The target was a zinc finger CGNR domain-containing protein from an unclassified Bacillus.

Target sequence: MTHKPAPGSLEVLREYLNTWSIPNDTRKPAEAIRTQQDLTDFFHQQPLLKDLQGNVEEFKAFREDVRKSIETQEMDVLSPWMDSHPVYTVFVKEERAAKIMFKPEDEDKFVGIFLAIIAEVVSKGQWNRLKSCPDCRYVFYDHSKNGSKKWCSMYAEGSNGRACGTIDKVKRYRSRNQIST

Starting minibinder sequence: HILRTDEEYDEFEEFFQRKTLEAGIELEKRHEDEGGPDQAEKERFLDREFERAYPKFERLLRRRRRQ

Backbone model:
Amino acid sequence: MTHKPAPGSLEVLREYLNTWSIPNDTRKPAEAIRTQQDLTDFFHQQPLLKDLQGNVEEFKAFREDVRKSIETQEMDVLSPWMDSHPVYTVFVKEERAAKIMFKPEDEDKFVGIFLAIIAEVVSKGQWNRLKSCPDCRYVFYDHSKNGSKKWCSMYAEGSNGRACGTIDKVKRYRSRNQIST
Amino acid sequence: HILRTDEEYDEFEEFFQRKTLEAGIELEKRHEDEGGPDQAEKERFLDREFERAYPKFERLLRRRRRQ
Repeated sequence: MTHKPAPGSLEVLREYLNTWSIPNDTRKPAEAIRTQQDLTDFFHQQPLLKDLQGNVEEFKAFREDVRKSIETQEMDVLSPWMDSHPVYTVFVKEERAAKIMFKPEDEDKFVGIFLAIIAEVVSKGQWNRLKSCPDCRYVFYDHSKNGSKKWCSMYAEGSNGRACGTIDKVKRYRSRNQIST
Repeated sequence: HILRTDEEYDEFEEFFQRKTLEAGIELEKRHEDEGGPDQAEKERFLDREFERAYPKFERLLRRRRRQ
């Protein structure tokens, strides 16, 4: 079952972040980008990133820091990346209204492209809707009215499958029923 | 309360996971056009599935202890 996609270009970022995961069926970290060819294949599948160059080490390092930013709800971890990959604003005309667009200074670098996407989403107040599931670390966009979802909708098929949220449920029960031994 | 050891809690966690899988898939399908169940619906689902699974595991554990 597929999740409803995140709005616009944010979906490209969400797919980027999910190139690392902890699948519910194995409960072991899985890395989809192991070689330069894997990276090239990922970029080719994304119209926004198609023909870009990048290196695997930088790809993983930025992914890790963006994930940390999502999980802690702190933006400071991204400041060094923004220093190295500046983003700027331009005014654009959209029919009858002026609009602000964020653009990377270097359009040939994937980090700058993603930082421009992040800047736009932050400016719209929607960054807090991109979440990492506490049970499986799947990055999902919270489409709910109040933005209050805690767990993703993902599950794994097979003998080791689970519905996300069950770990927390048992943990809460254990804590409630362990009153001083 | 029937669960006493860390191992029993861990075993129940796995049992609960397995017992909720099919129902969890059905819940997601029912709410597919909304991007999945909202938080309140997920909480109610987990509560309901816990109430169903716990007595079953309790019976298994009591039977095991009599051996």

All structures and effects on binding described here were predicted by computation, and none was measured.

Trial 1 changed E to M at position 13, in the binder's first helix, and the design ranked lower than the start. The glutamate had rested against target I167 and V170. Methionine might seem suited to these nonpolar neighbours, but the mutant could not be placed reliably on the target, leaving the loss unexplained.

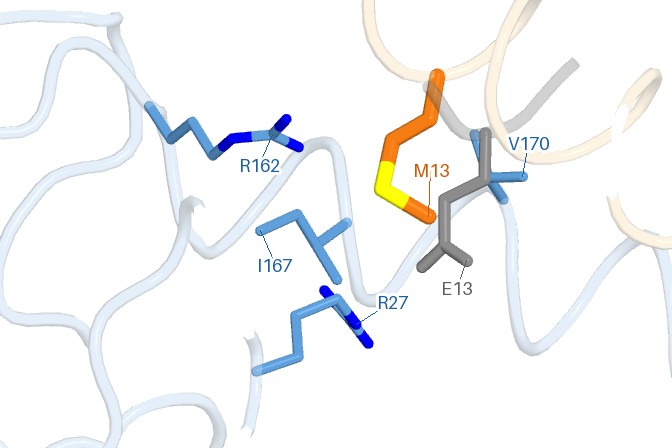
E to M at binder position 13, with the old side chain in gray, the new one in orange, and target R27, R162, I167 and V170 in blue. Dashes in these pictures mark polar contacts in a single prediction; the text follows the consensus of the predictions, so the two can differ.

In trial 2, K to Q at position 42, in the second helix, strengthened the modelled interaction and gave a new running best. Lysine had touched target W151 and hydrogen-bonded to the C164 backbone. Glutamine kept the W151 contact, reached target M154 and bonded to the backbone of K150 and W151. Its amide, both a donor and an acceptor, probably suited this loop better.

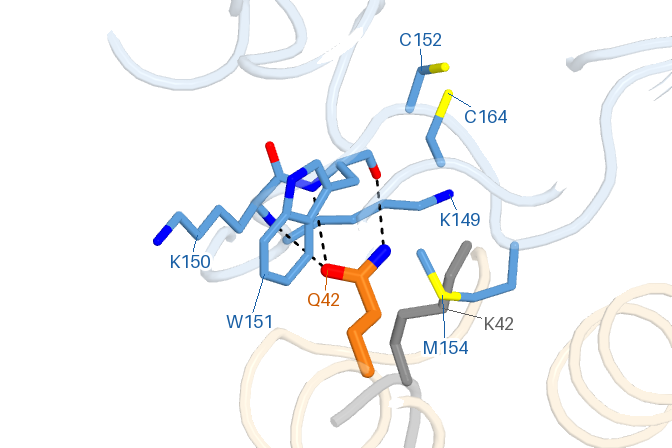
K to Q at position 42, among target K150, W151, M154 and C164.

Trial 3, G to N at position 35 in the loop between the helices, scored about level with the running best and was not kept. Glycine had only grazed the target, whereas asparagine hydrogen-bonded to target K4 and the H143 backbone. Binder H1 meanwhile stopped packing against target N177, and the added bonds brought no net benefit.

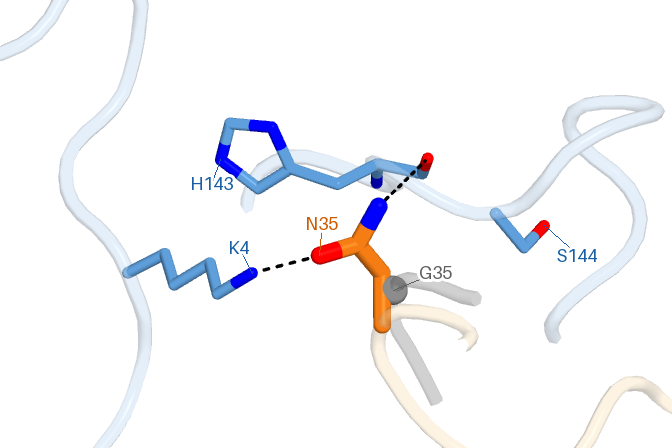
G to N at position 35, near target K4, H143 and S144.

Trial 4 combined I to R at position 25 with Q to K at position 39. The design ranked higher, and both mutations were carried forward. In the first helix, arginine preserved isoleucine's packing against target Y155 and added a hydrogen bond to it. In the second, lysine lay against target S148 and K150 but lacked glutamine's backbone bond to S148. The bond to Y155 may have helped, although neither mutation was tested alone.

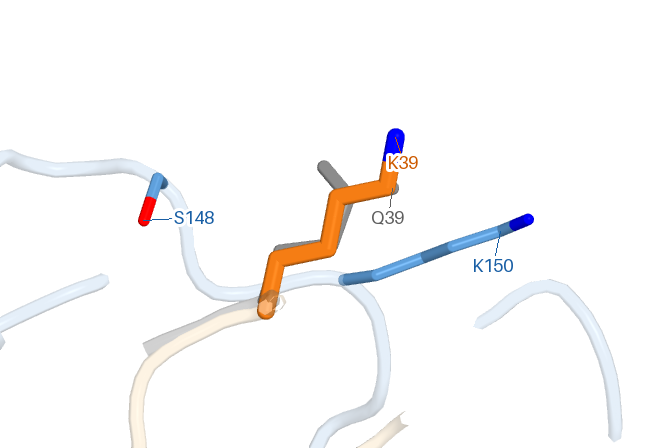
Q to K at position 39, beside target S148 and K150.

With G to Y at position 35 and D to W at position 47, trial 5 scored far below the running best. Binder G35 had made a backbone hydrogen bond to target K149, and binder D47, in the second helix, a salt bridge to target K169. No dependable model of the new complex emerged, so the lost charge and added bulk were only possible causes.

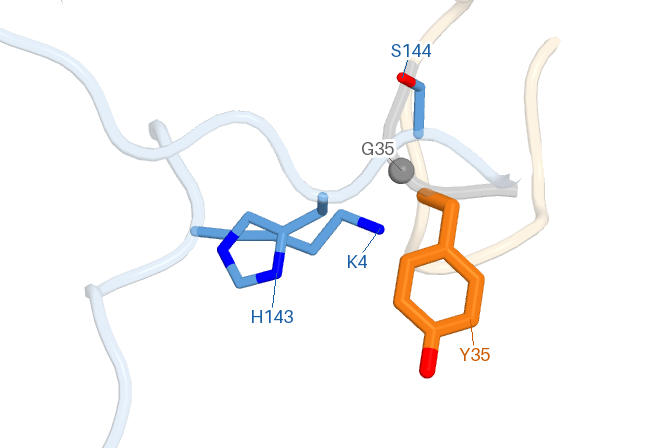
G to Y at position 35, with target K4, H143 and S144.

Trial 6 introduced R to H at position 25 and F to E at position 50, and the modelled interaction became much weaker. Histidine still touched target Y155, but without the hydrogen bond. Phenylalanine, in the second helix, had covered target K169 and Y173, whereas glutamate formed a salt bridge with K169 and lost Y173. An ion pair may have been a poor replacement for aromatic packing, though either mutation could have been responsible.

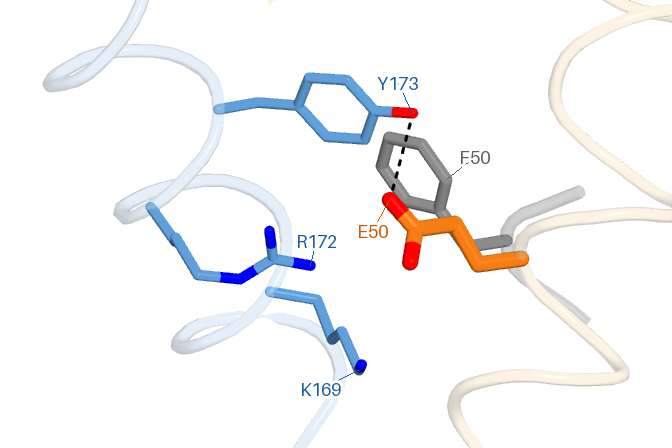
F to E at position 50, facing target K169, R172 and Y173.

In trial 7, K to R at position 39 left the ranking essentially unchanged, so lysine stayed. Both side chains lay against target S148 and K150. Arginine added a backbone hydrogen bond to S148 but still held a positive charge near that of K150.

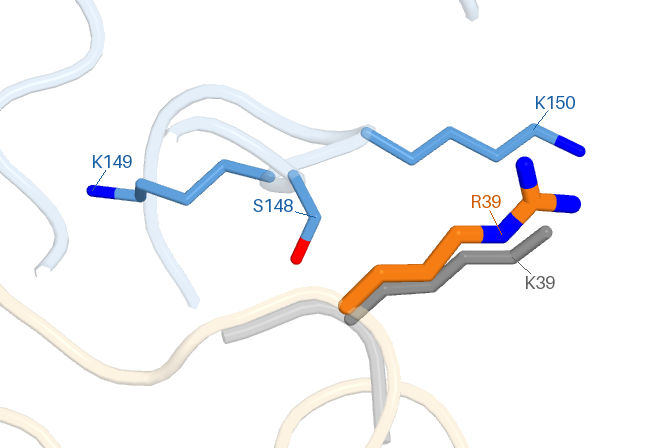
K to R at position 39, alongside target S148, K149 and K150.

Trial 8 paired G to L at position 36 with Y to F at position 54, giving a design expected to be a far weaker binder. The loop glycine had skimmed target S144 and K149, while the second-helix tyrosine had packed against target Y173 and hydrogen-bonded to it. Crowding in the loop or removal of the hydroxyl might have mattered, but the mutant's placement was too uncertain to tell.

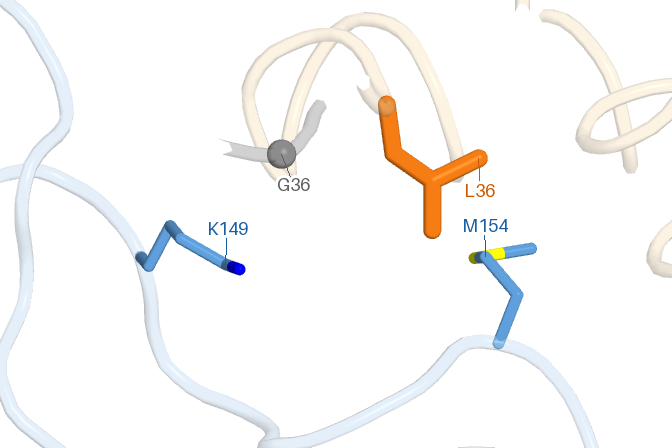
G to L at position 36, with target K149 and M154.

E to V at position 28 and K to S at position 39 ranked far lower in trial 9. Binder E28, in the first helix, had nestled against target S153 and M154, hydrogen-bonding to the former and to the backbone of the latter. Valine hardly reached either. Serine bonded to the target S148 backbone but lost the packing against K150. Since position 39 had accepted other residues, losing the glutamate seemed the likelier cause.

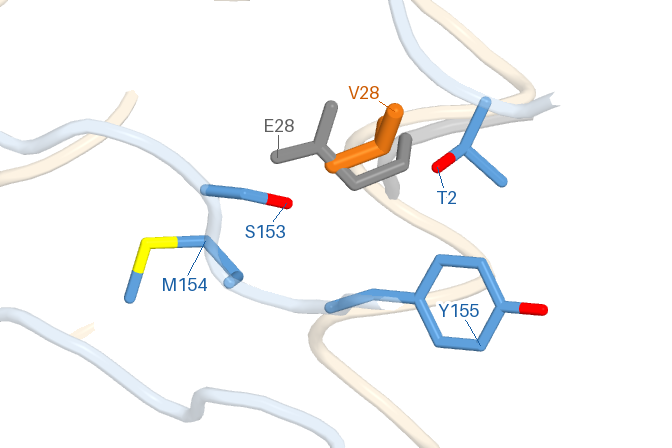
E to V at position 28, near target S153, M154 and Y155.

Trial 10 made the mutations E to Y at position 28 and G to W at position 36, and the design scored far below the running best. Tyrosine met target Y155 and E157, and tryptophan spread over target S144, K149 and Y155, where glycine had made little contact. However, the glutamate's hydrogen bonds disappeared, as did the packing of binder R25 against target Y155. The large rings apparently displaced more useful interactions.

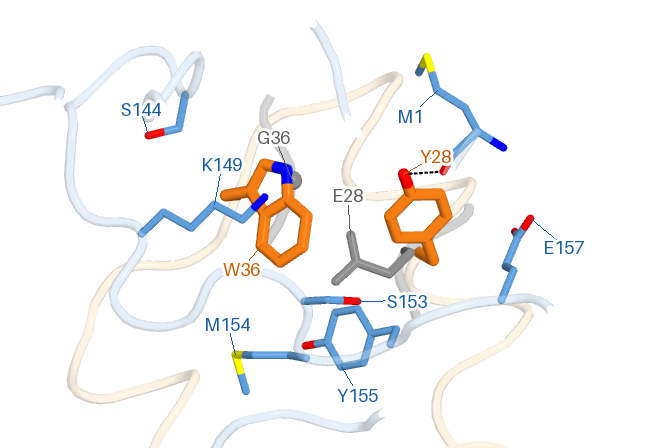
E to Y at position 28 and G to W at position 36, among target S144, K149, S153, M154, Y155 and E157.

Trial 11, K to D at position 39, made no appreciable difference to the modelled interaction and was set aside. Aspartate hydrogen-bonded to target S148 and gave up lysine's packing against target K150. With lysine, arginine and aspartate ranking alike, the sign of the charge here appeared unimportant.

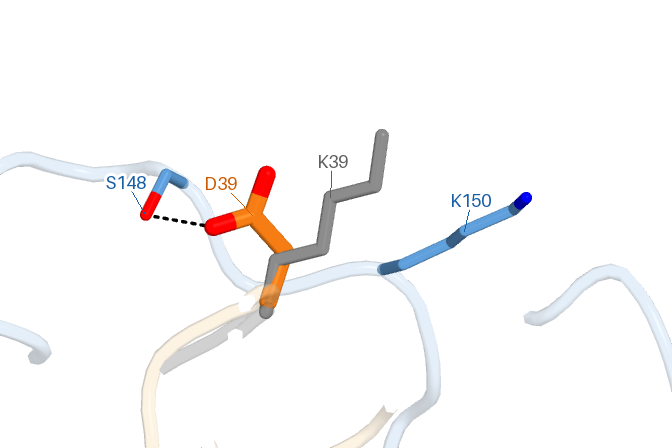
K to D at position 39, next to target S148 and K150.

In trial 12, E to V at position 13 and T to S at position 20, both in the first helix, scored above the running best and were adopted. Valine kept the contacts with target I167 and V170 and packed against target R27, whose salt bridge passed from binder E13 to binder D10. Serine, like threonine, only brushed target A163 and T166. A compact nonpolar residue may have fitted position 13 where the longer methionine had not, but the two mutations were not separated.

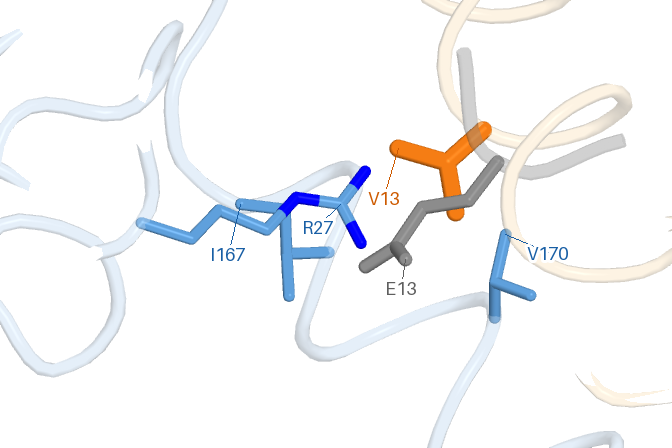
E to V at position 13, with target R27, I167 and V170.

Trial 13 tested P to I at position 37 with F to W at position 45, and the modelled interaction weakened sharply. The loop proline had lightly touched target K149 and M154, while isoleucine made no consistent contact. In the second helix, tryptophan met M154 as phenylalanine had. Binder E28 lost its hydrogen bond to target S153 and its packing on S153 and M154, suggesting that the pair disturbed this patch.

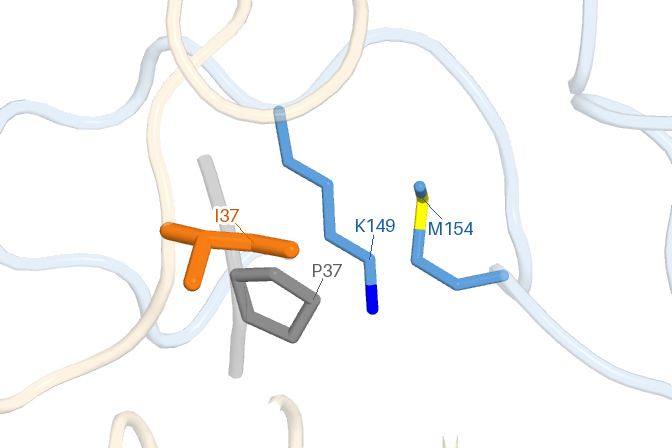
P to I at position 37, with target K149 and M154.

A much weaker binder was expected from trial 14, which carried Q to W at position 17 and L to Q at position 46. Tryptophan, in the first helix, touched target A163 and T166 but lost the hydrogen bond to T166. Leucine, in the second, had sat among target W151, M154, G165 and T166. Its replacement bonded to the target C164 backbone but lost W151, and salt bridges to target R27 and R172 also vanished. Putting a polar amide in this largely nonpolar site plausibly contributed.

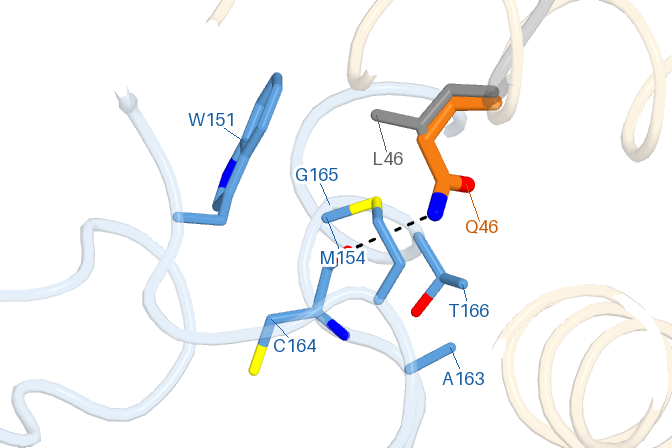
L to Q at position 46, among target W151, M154, C164, G165 and T166.

Trial 15 changed D to E at position 10 and P to Y at position 37, and the design ranked lower. The first-helix salt bridge to target R27 survived the longer side chain, and tyrosine packed against target K149 and M154 more fully than proline had. These contacts did not account for the decline.

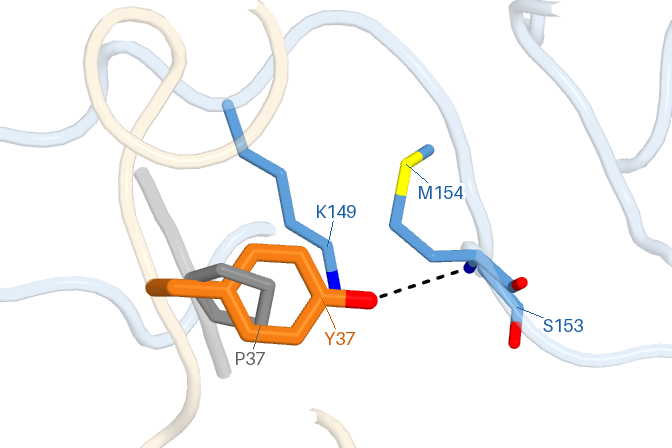
P to Y at position 37, near target K149, S153 and M154.

In trial 16, L to P at position 27 together with P to F at position 37 scored below the running best. Phenylalanine settled against target M154, but binder positions 27 and 28 both stopped packing on that residue. Proline, which lacks a backbone amide hydrogen, may have distorted the first helix, and removing the original proline may have loosened the loop.

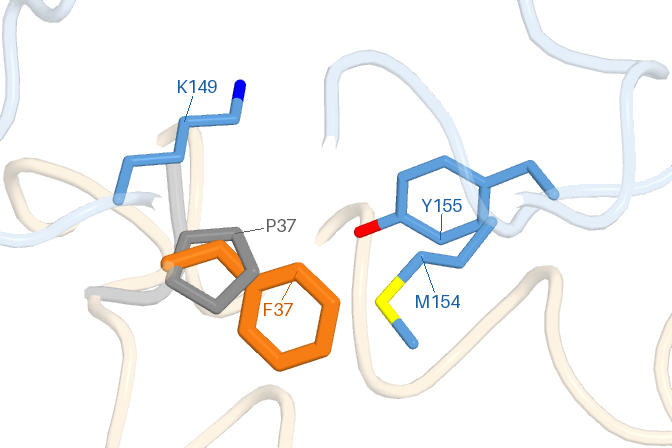
P to F at position 37, beside target K149, M154 and Y155.

Trial 17 combined F to Y at position 16 with E to D at position 43. It ranked about the same, and the running best stood. Tyrosine reproduced phenylalanine's contacts from the first helix to target T166, K169 and V170. The shorter aspartate, in the second helix, lost the packing against target W151 and the salt bridge to target R172, so these were either dispensable or offset by the other mutation.

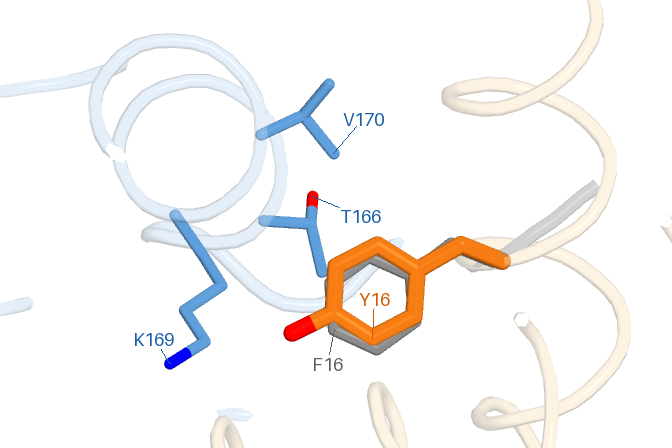
F to Y at position 16, facing target T166, K169 and V170.

The best design overall came from trial 12 and ranked far higher than the start. It carried the new residues V13, S20, R25, K39 and Q42, and its interface was predicted with confidence.

Final sequence: HILRTDEEYDEFVEFFQRKSLEAGRELEKRHEDEGGPDKAEQERFLDREFERAYPKFERLLRRRRRQ

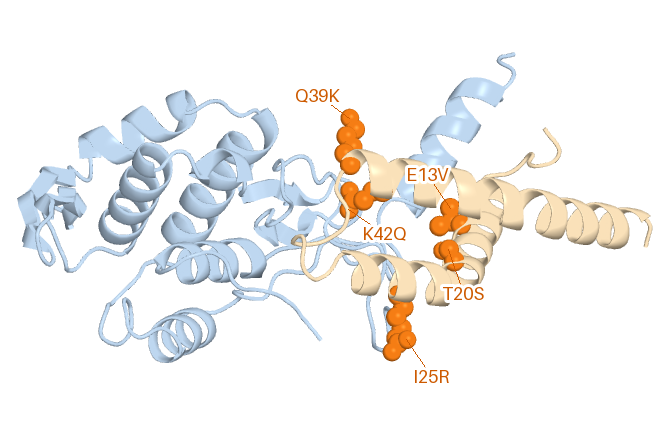
The whole final complex, with the target in pale blue, the binder in pale orange and the side chains that differ from the start as orange spheres.

Along the target helix running through T166, I167, K169, V170 and Y173, the predictions favored a largely nonpolar binder face, with a compact side chain at position 13 and aromatic rings at 12, 16, 50 and 54. Acidic binder residues at 6, 10 and 47 bordered this face, pairing with target R174, R27 and K169, respectively. Against the target loop from K150 to Y155, the predictions favored hydrogen-bonding side chains, namely binder Q42, E28 and R25, alongside nonpolar packing from binder L27, F45 and L46. Only the gain from Q42 was isolated by a single mutation.

Binder position 39 tolerated either charge, and extra contacts alone did not ensure a higher rank. With the caveat that most losses came from paired mutations, the predictions favored avoiding methionine at binder position 13, bulky replacements at 35 to 37, proline within the first helix, polar residues at 46 and 50, and loss of the glutamate at 28.